A nanobody against a Sphingomonadaceae sigma factor

This site on a Sphingomonadaceae sigma factor mixes nonpolar helical surface with acidic and basic side chains. A binder must cover the greasy parts while offering partners to any polar groups it takes away from water. All the structures and binding outcomes here come from prediction, and none has been measured.

The target, possibly one domain of the full protein: MSEQPDHEAHVPAEELSDFGAALSDLMPRLASYARSLTRNPDAAQDLVQDTVLKAWRSRASFEAGTNLKAWTFRILRNSFLSAQRHRS

The starting nanobody: QVQLQESGGGLVQAGGSLRLSCAASGTTSSIRNSGWYRQAPGKERELVAGIISKDLTAYADSVKSRFTISRDNAKNTVYLQMNSLKPEDTAVYYCAAELSKSTPEEYWGQGTQVTVSS

Folding the sequences together gives this model.
């Protein structure tokens, strides 16, 4: 008799937590921070795009229950610094 | 069982276009988060485009403005429109996706070859 475990019925939010939704909710703050660093609307938009991609790629490294904003802002700042090197 | 199936790859001349498709089957769950990755011989797999949550998209610098990721929820399918292709875009392209209301895991397709000749 094959035994189906109890359905993955309503899995706790943490396990099914949607990192994508959390990142999406953070977008206004990321955009504001990017504008403050770049002082250029196009550069800010590019920086946010790069940050989102990197955050998504590295999401397994994020420790659940810690400060997602701080973690993501660090990625944004590092991306900004990297972009400055390429422009100089 | 859940399957992601890529299609649309092939051989194309530089400057040309291809549209890749990634269809989810074997499930009633919709695609929640997804991305296209590529891997050229001898290189690490890289995320080139993602579509996250409802409609948040992001692109690698190397493909920005040339590639567009999109999703058709009715068909449970994610697309990668690839324009102005360059030989450097030659790689195996993989779709990866997370599904809503299922076990938390990322499903992967088998890959589709894209070859851009000069």
């Amino acid at each position: 008799m094959s035994e189906q475990p109890d359905h993955e019925a309503h899995v706790p939010a943490e396990e099914l937590s949607d990192f994508g939704a959390a990142l999406s909710d953070l977008m206004p703050r990321l955009a504001s921070y990017a504008r403050s660093l770049t002082r250029n609307p196009d550069a800010a938009q590019d920086l946010v795009q790069d940050t989102v991609l990197k955050a998504w790629r590295s999401r397994a490294s994020f420790e659940a229950g810690t400060n997602l904003k701080a973690w993501t802002f660090r990625i944004l700042r590092n991306s900004f610094l990297s972009a400055q090197r390429h422009r100089s | 069982q859940v399957q992601l199936q890529e299609s649309g790859g092939g051989l194309v001349q530089a400057g040309g276009s291809l549209r890749l498709s990634c269809a989810a089957s074997g499930t009633t769950s919709s695609i929640r988060n997804s991305g296209w990755y590529r891997q050229a011989p001898g290189k690490e797999r890289e995320l080139v485009a993602g579509i996250i949550s409802k409609d948040l998209t992001a692109y690698a610098d190397s493909v920005k403005s040339r590639f567009t990721i999109s999703r058709d929820n009715a068909k449970n399918t994610v697309y990668l429109q690839m324009n102005s292709l360059k030989p450097e875009d030659t790689a195996v392209y993989y779709c990866a996706a997370e599904l809503s209301k299922s076990t938390p895991e990322e499903y992967w397709g088998q890959g589709t070859q894209v070859t851009v000749s000069s």

Numbering runs sequentially along each chain, with no antibody scheme. At the start, binder Arg32 and Asn33 in CDR1 meet Asp18 in a target loop. CDR2 lies against the target's helices, including Val52 and Trp56, and acidic CDR3 residues pair with target Arg59. Every substitution is in the binder, and each variant is built on and compared with the working design, the best so far.

1. From what the model says, changing isoleucine 52 to leucine, threonine 103 to proline and glutamate 106 to aspartate likely enhances binding greatly. Leu52 in CDR2 still rests against target Gly20 and Trp56. In CDR3, Asp106 keeps the salt bridge to target Arg59, and position 103 still has no steady partner. Binder Ser53 gains contacts with target Asp18, Ala21 and Ser24, while those with target Gln49, Trp56 and Arg57 thin out. CDR2 may be seated better, though no single substitution can be credited. This becomes the working design.

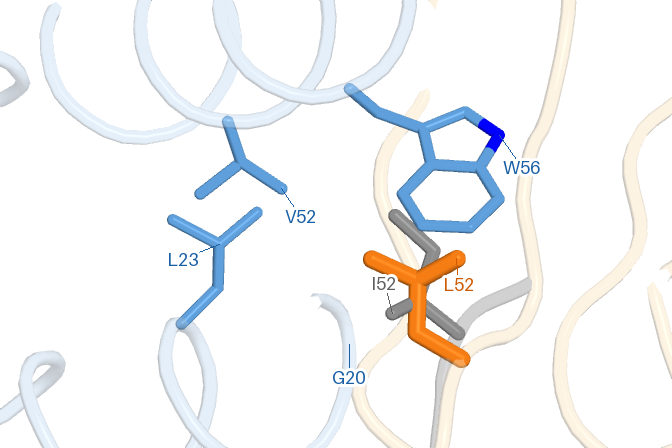
Isoleucine 52 to leucine near target Gly20, Leu23, Val52 and Trp56, with the old side chain gray, the new one orange and target residues blue. Here and below, any dashes link polar atoms that lie close in one sampled model; the text goes by what most predictions agree on, which may be fewer bonds.

2. Following serine 53 to histidine, the binder is predicted to bind far more weakly. Ser53 hydrogen-bonds to target Asp18, touches Ala21 and makes a backbone hydrogen bond with Ser24. With histidine, no reliable binding arrangement emerges, perhaps because a ring cannot fit where the small hydroxyl does. Serine stays.

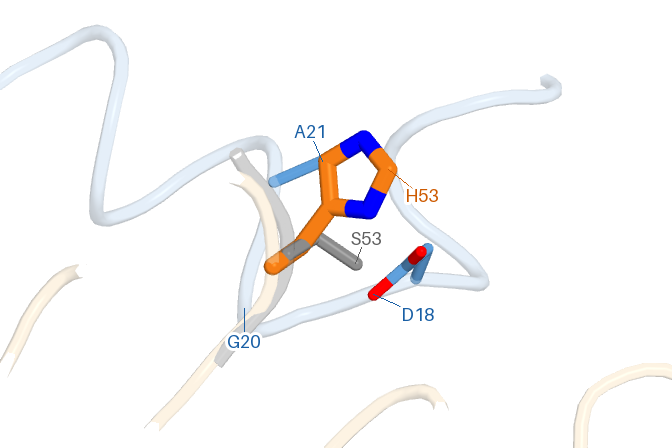
Serine 53 to histidine beside target Asp18, Gly20 and Ala21.

3. Asparagine 33 to serine sharply weakens predicted affinity. Asn33 both hydrogen-bonds to target Asp18 and leans on Trp56, and the variant has no dependable placement. Serine is also polar but may be too short to do both jobs. Asparagine is retained.

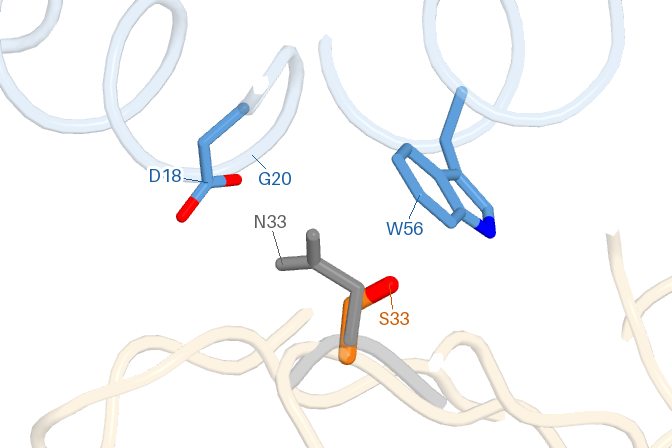
Asparagine 33 to serine, overlaid on the earlier pose, with target Asp18, Gly20 and Trp56.

4. The model suggests that arginine 32 to lysine, serine 53 to glutamine and proline 104 to valine together greatly diminish binding. The complex becomes uncertain. Pro104 in CDR3 has no steady contact, whereas Arg32 and Ser53 both engage target Asp18, making those substitutions the likelier causes. None is kept.

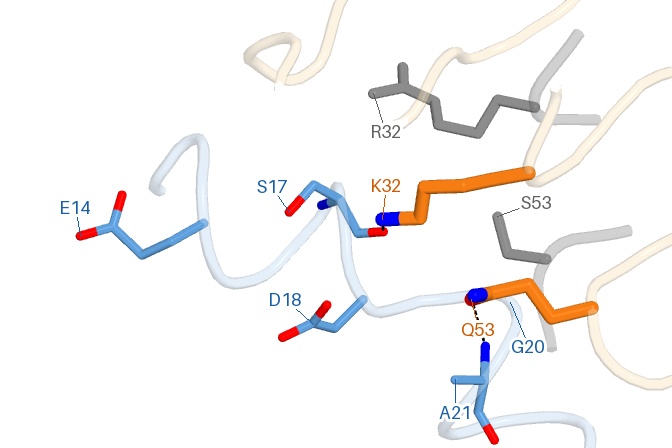
Serine 53 to glutamine and arginine 32 to lysine around target Ser17, Asp18 and Ala21.

5. After glycine 50 to arginine, modelled binding is much weaker. Gly50 in CDR2 only grazes target Leu53, and the variant cannot be placed with confidence. A long, charged side chain probably finds neither room nor a partner on this nonpolar patch. Glycine remains.

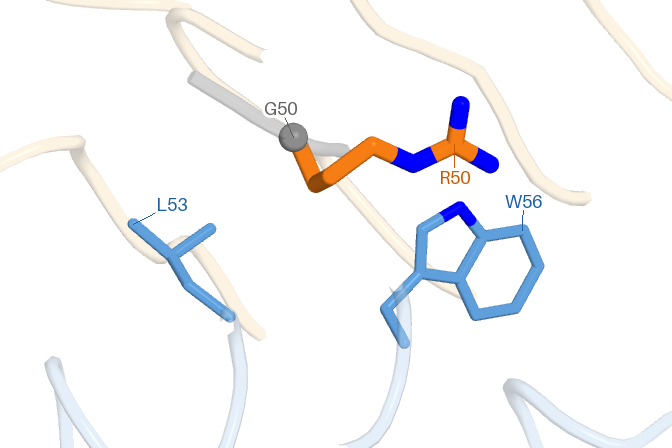
Glycine 50 to arginine near target Leu53 and Trp56.

6. Asparagine 33 to arginine with leucine 52 to threonine greatly lowers predicted affinity, leaving no convincing complex. Both original residues touch target Trp56. Arginine might seem suited to target Asp18 but is much longer than asparagine, and threonine offers less nonpolar surface than leucine. Either could be responsible, and both are dropped.

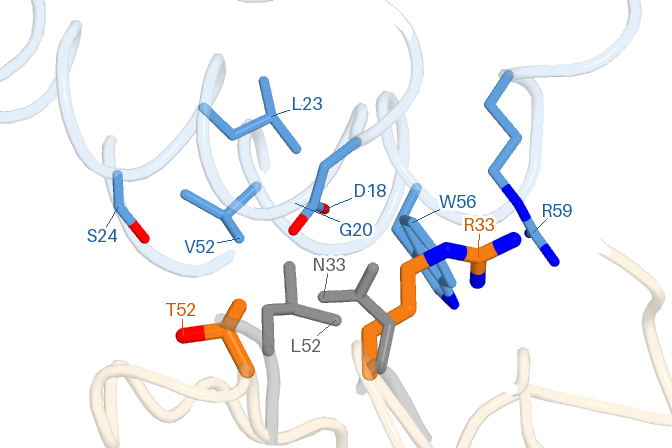
Asparagine 33 to arginine and leucine 52 to threonine, overlaid on the earlier pose, near target Asp18, Gly20 and Trp56.

7. According to the model, tyrosine 59 to histidine likely enhances binding. This CDR2 position keeps its backbone hydrogen bond to target Gln49. Binder Ala58 now also touches Gln49, and framework Lys64 reaches target Asp46. The smaller ring may let this edge settle closer. His59 joins the working design.

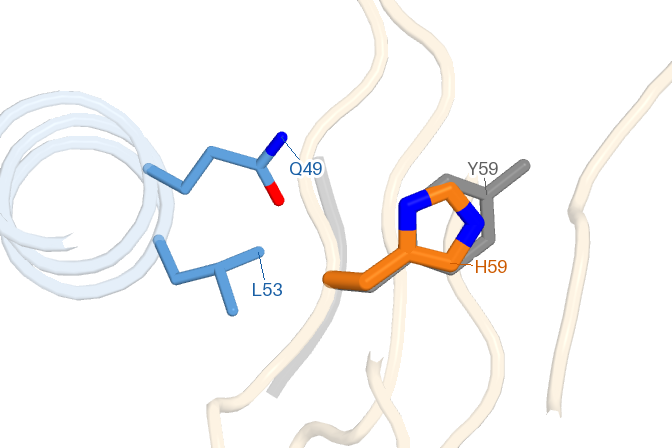
Tyrosine 59 to histidine beside target Gln49 and Leu53.

8. With threonine 28 to aspartate and serine 100 to arginine, the binder is expected to bind about as strongly as before. Neither position, in CDR1 and CDR3 respectively, holds a steady target contact before or after, so the new charges probably face water. The working design is unchanged.

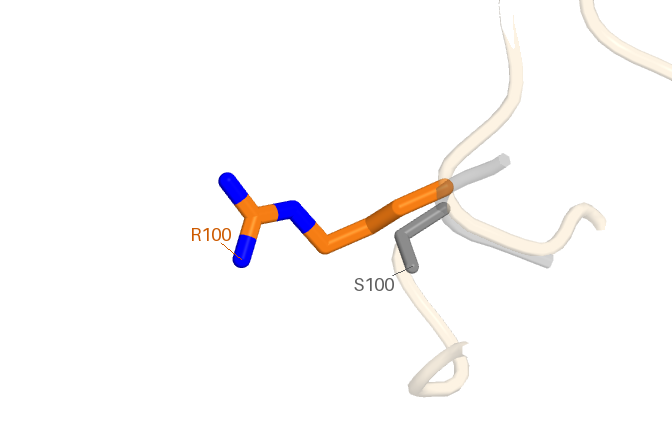
Serine 100 to arginine, with no target residue close enough to draw.

9. Threonine 57 to lysine with proline 104 to glycine improves predicted affinity. Neither position 57 in CDR2 nor position 104 in CDR3 touches the target steadily in either version, so the contacts do not explain the gain. Both substitutions enter the working design.

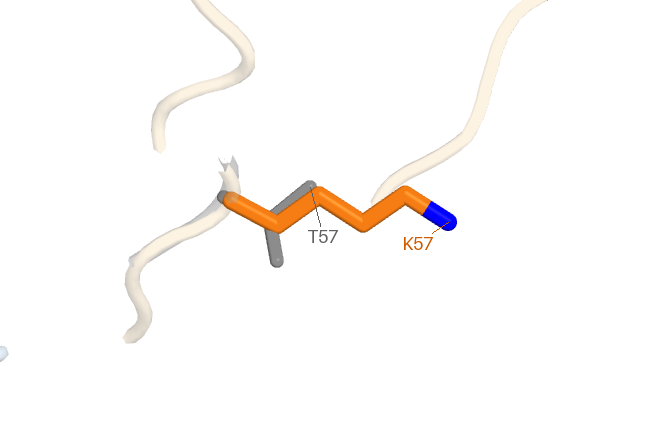
Threonine 57 to lysine, with no target residue within drawing range.

10. By the model's account, arginine 32 to tyrosine diminishes binding severely. Arg32 lies against target Asp18 and forms a salt bridge with it. Tyrosine cannot supply the positive charge, which may be why no trustworthy complex forms. Arginine stays.

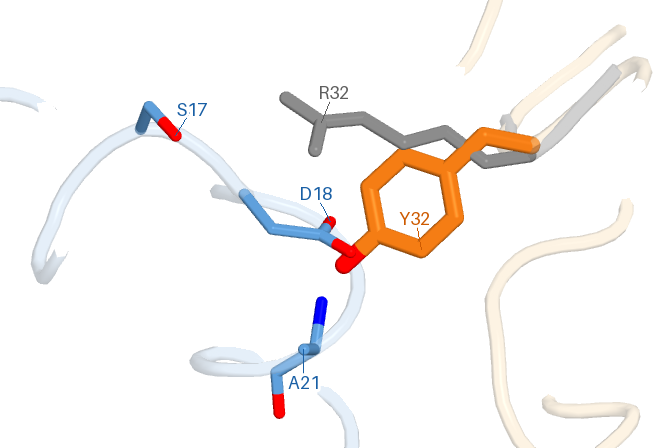
Arginine 32 to tyrosine, overlaid on the earlier pose, near target Ser17, Asp18 and Ala21.

11. Following asparagine 33 to proline, computed binding is far weaker, and the binder's position is unresolved. Proline cannot donate the hydrogen bond to target Asp18, and its constrained backbone may also disturb the contact with Trp56. It is not adopted.

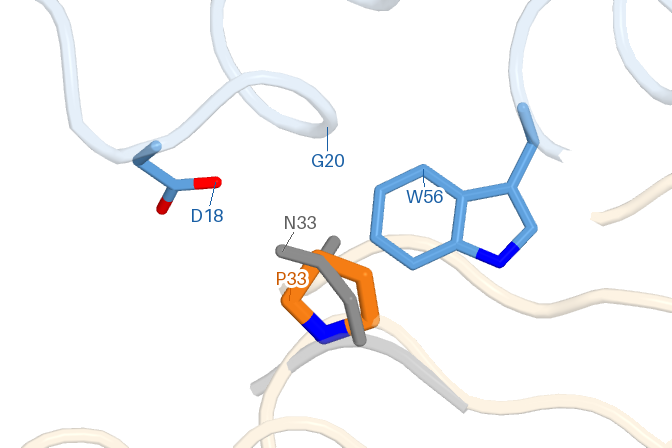
Asparagine 33 to proline, overlaid on the earlier pose, with target Asp18, Gly20 and Trp56.

12. Serine 53 to tyrosine greatly weakens predicted affinity and gives no reliable docking. Tyrosine keeps a hydroxyl but carries it beyond a bulky ring. As with histidine, the space by target Asp18 and Ala21 seems too tight. Serine is kept.

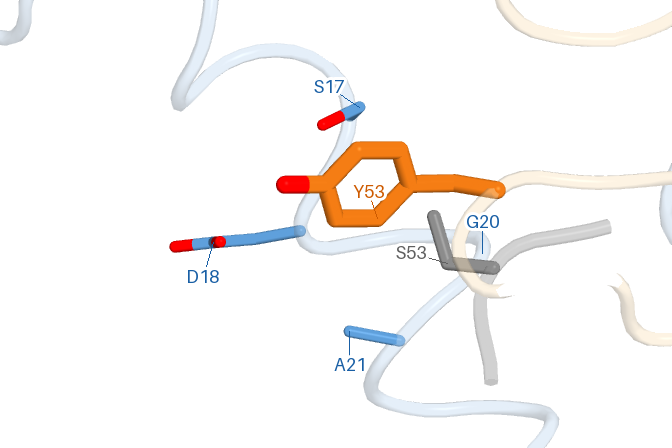
Serine 53 to tyrosine among target Ser17, Asp18, Gly20 and Ala21.

13. The model indicates that asparagine 33 to aspartate with leucine 52 to isoleucine greatly diminishes binding. The arrangement becomes uncertain. Isoleucine contacts target Gly20 and Trp56 in the starting design, so suspicion falls on aspartate, which puts a negative charge where a hydrogen-bond donor faced target Asp18. Both are discarded.

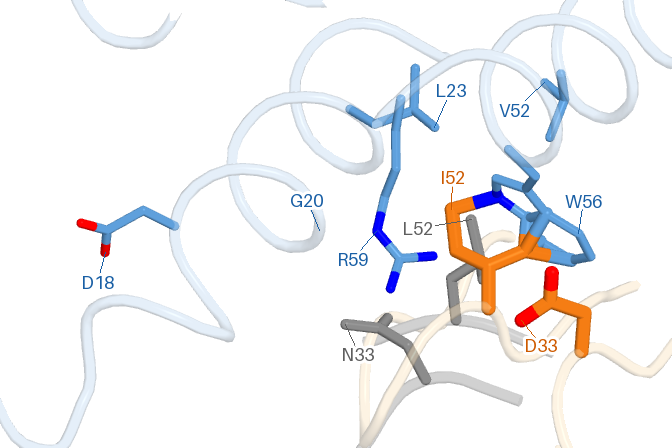
Leucine 52 to isoleucine and asparagine 33 to aspartate near target Asp18, Gly20 and Trp56.

14. After asparagine 33 to leucine and leucine 52 to asparagine, the binder is predicted to bind much more weakly, without a settled placement. The swap removes a donor from target Asp18 and puts a polar amide against Gly20 and Trp56. Either mismatch might suffice, and neither substitution is kept.

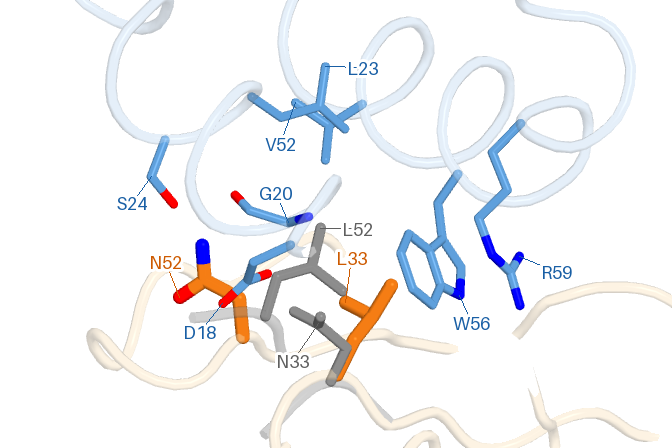
Asparagine 33 to leucine and leucine 52 to asparagine, overlaid on the earlier pose, near target Asp18, Gly20 and Trp56.

15. Proline 103 to glutamine with aspartate 106 to glutamate leaves predicted affinity about as it is. A glancing contact between Pro103 and target Ser17 disappears, while either acid at 106 pairs with target Arg59. This hints that leucine 52 mattered most in variant 1. The working design stands.

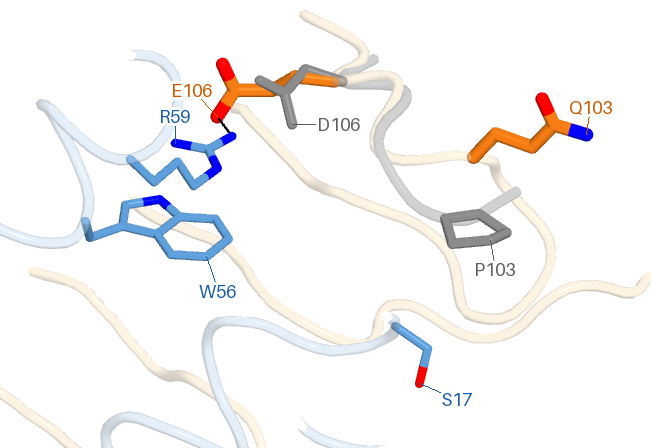
Aspartate 106 to glutamate and proline 103 to glutamine, with target Ser17, Trp56 and Arg59.

16. From what the model says, arginine 32 to lysine with leucine 56 to glycine likely diminishes binding. Lys32 still touches target Asp18 but loses the salt bridge, so charge alone seems insufficient. Leu56 in CDR2 covers target Leu23, Ser24, Met27 and Val52, whereas glycine makes only a backbone hydrogen bond to Ser24. Neighboring contacts also shift, with binder Ser53 losing its bond to target Ser24. Both substitutions may contribute, and both are set aside.

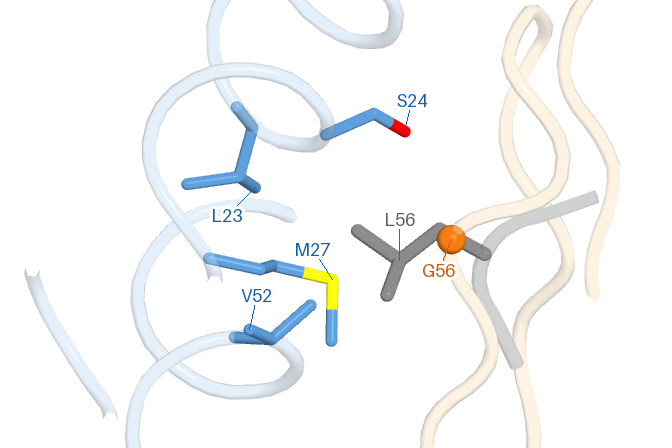
Leucine 56 to glycine near target Leu23, Ser24, Met27 and Val52.

17. Following asparagine 33 to tyrosine, expected binding is far weaker, with no credible complex. The ring may crowd the space between target Asp18 and Trp56. Since smaller serine also fares badly, the position appears to need asparagine's particular reach and polarity. Asparagine stays.

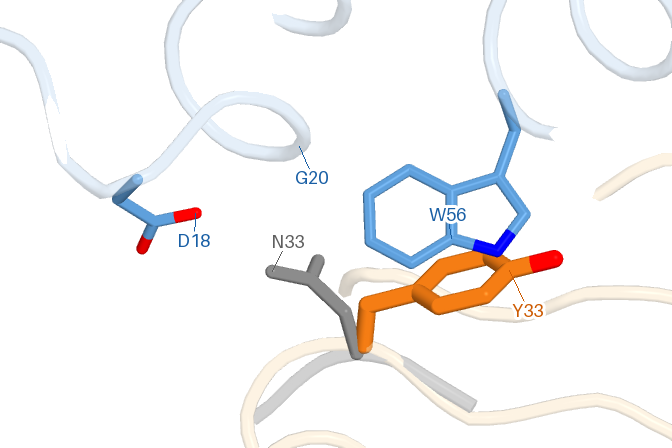
Asparagine 33 to tyrosine, overlaid on the earlier pose, with target Asp18, Gly20 and Trp56.

18. Arginine 32 to histidine, leucine 56 to serine and histidine 59 to threonine together greatly weaken predicted affinity. His32 merely brushes target Asp18, with no salt bridge. Ser56 hydrogen-bonds to target Ser24 and still touches Met27, but loses Leu23 and Val52. Thr59 keeps the backbone bond to target Gln49 and adds another hydrogen bond to it. The new polar contacts apparently cannot repay the lost charge pairing and nonpolar cover. None is carried forward.

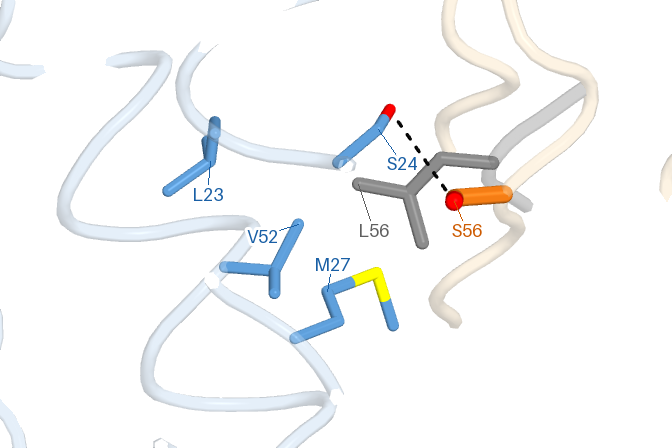
Leucine 56 to serine near target Leu23, Ser24, Met27 and Val52.

The best design overall is variant 9, which carries Leu52, Lys57, His59, Pro103, Gly104 and Asp106. Its interface is modelled with confidence, and it is predicted to bind far better than the starting nanobody.

Its sequence: QVQLQESGGGLVQAGGSLRLSCAASGTTSSIRNSGWYRQAPGKERELVAGILSKDLKAHADSVKSRFTISRDNAKNTVYLQMNSLKPEDTAVYYCAAELSKSPGEDYWGQGTQVTVSS

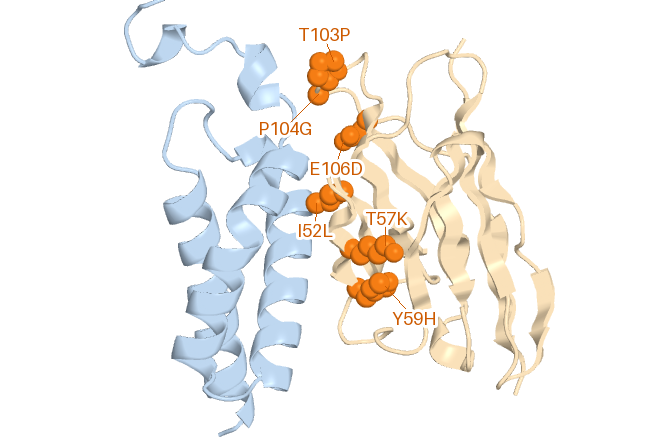
The final complex, with the target pale blue, the binder pale orange and side chains that differ from the start as orange spheres.

The predictions favor, above all, a close-fitting polar cluster around target Asp18: arginine at binder position 32 for the salt bridge, asparagine at 33 to reach both Asp18 and Trp56, and a small serine at 53. Beside this they favor nonpolar cover, with binder Leu52 on target Gly20 and Trp56, and binder Leu56 across target Leu23, Met27 and Val52, although neither position is varied alone.

Around this core, the predictions prefer histidine to tyrosine at binder position 59 and accept either acid at 106 opposite target Arg59. Binder Lys54 and Lys64 pair with target Asp25 and Asp46, but their importance is untested. The changes to avoid, on these predictions, are bulk at binder positions 50 and 53, replacement of Arg32 or Asn33, and trading the two leucines for small or polar residues.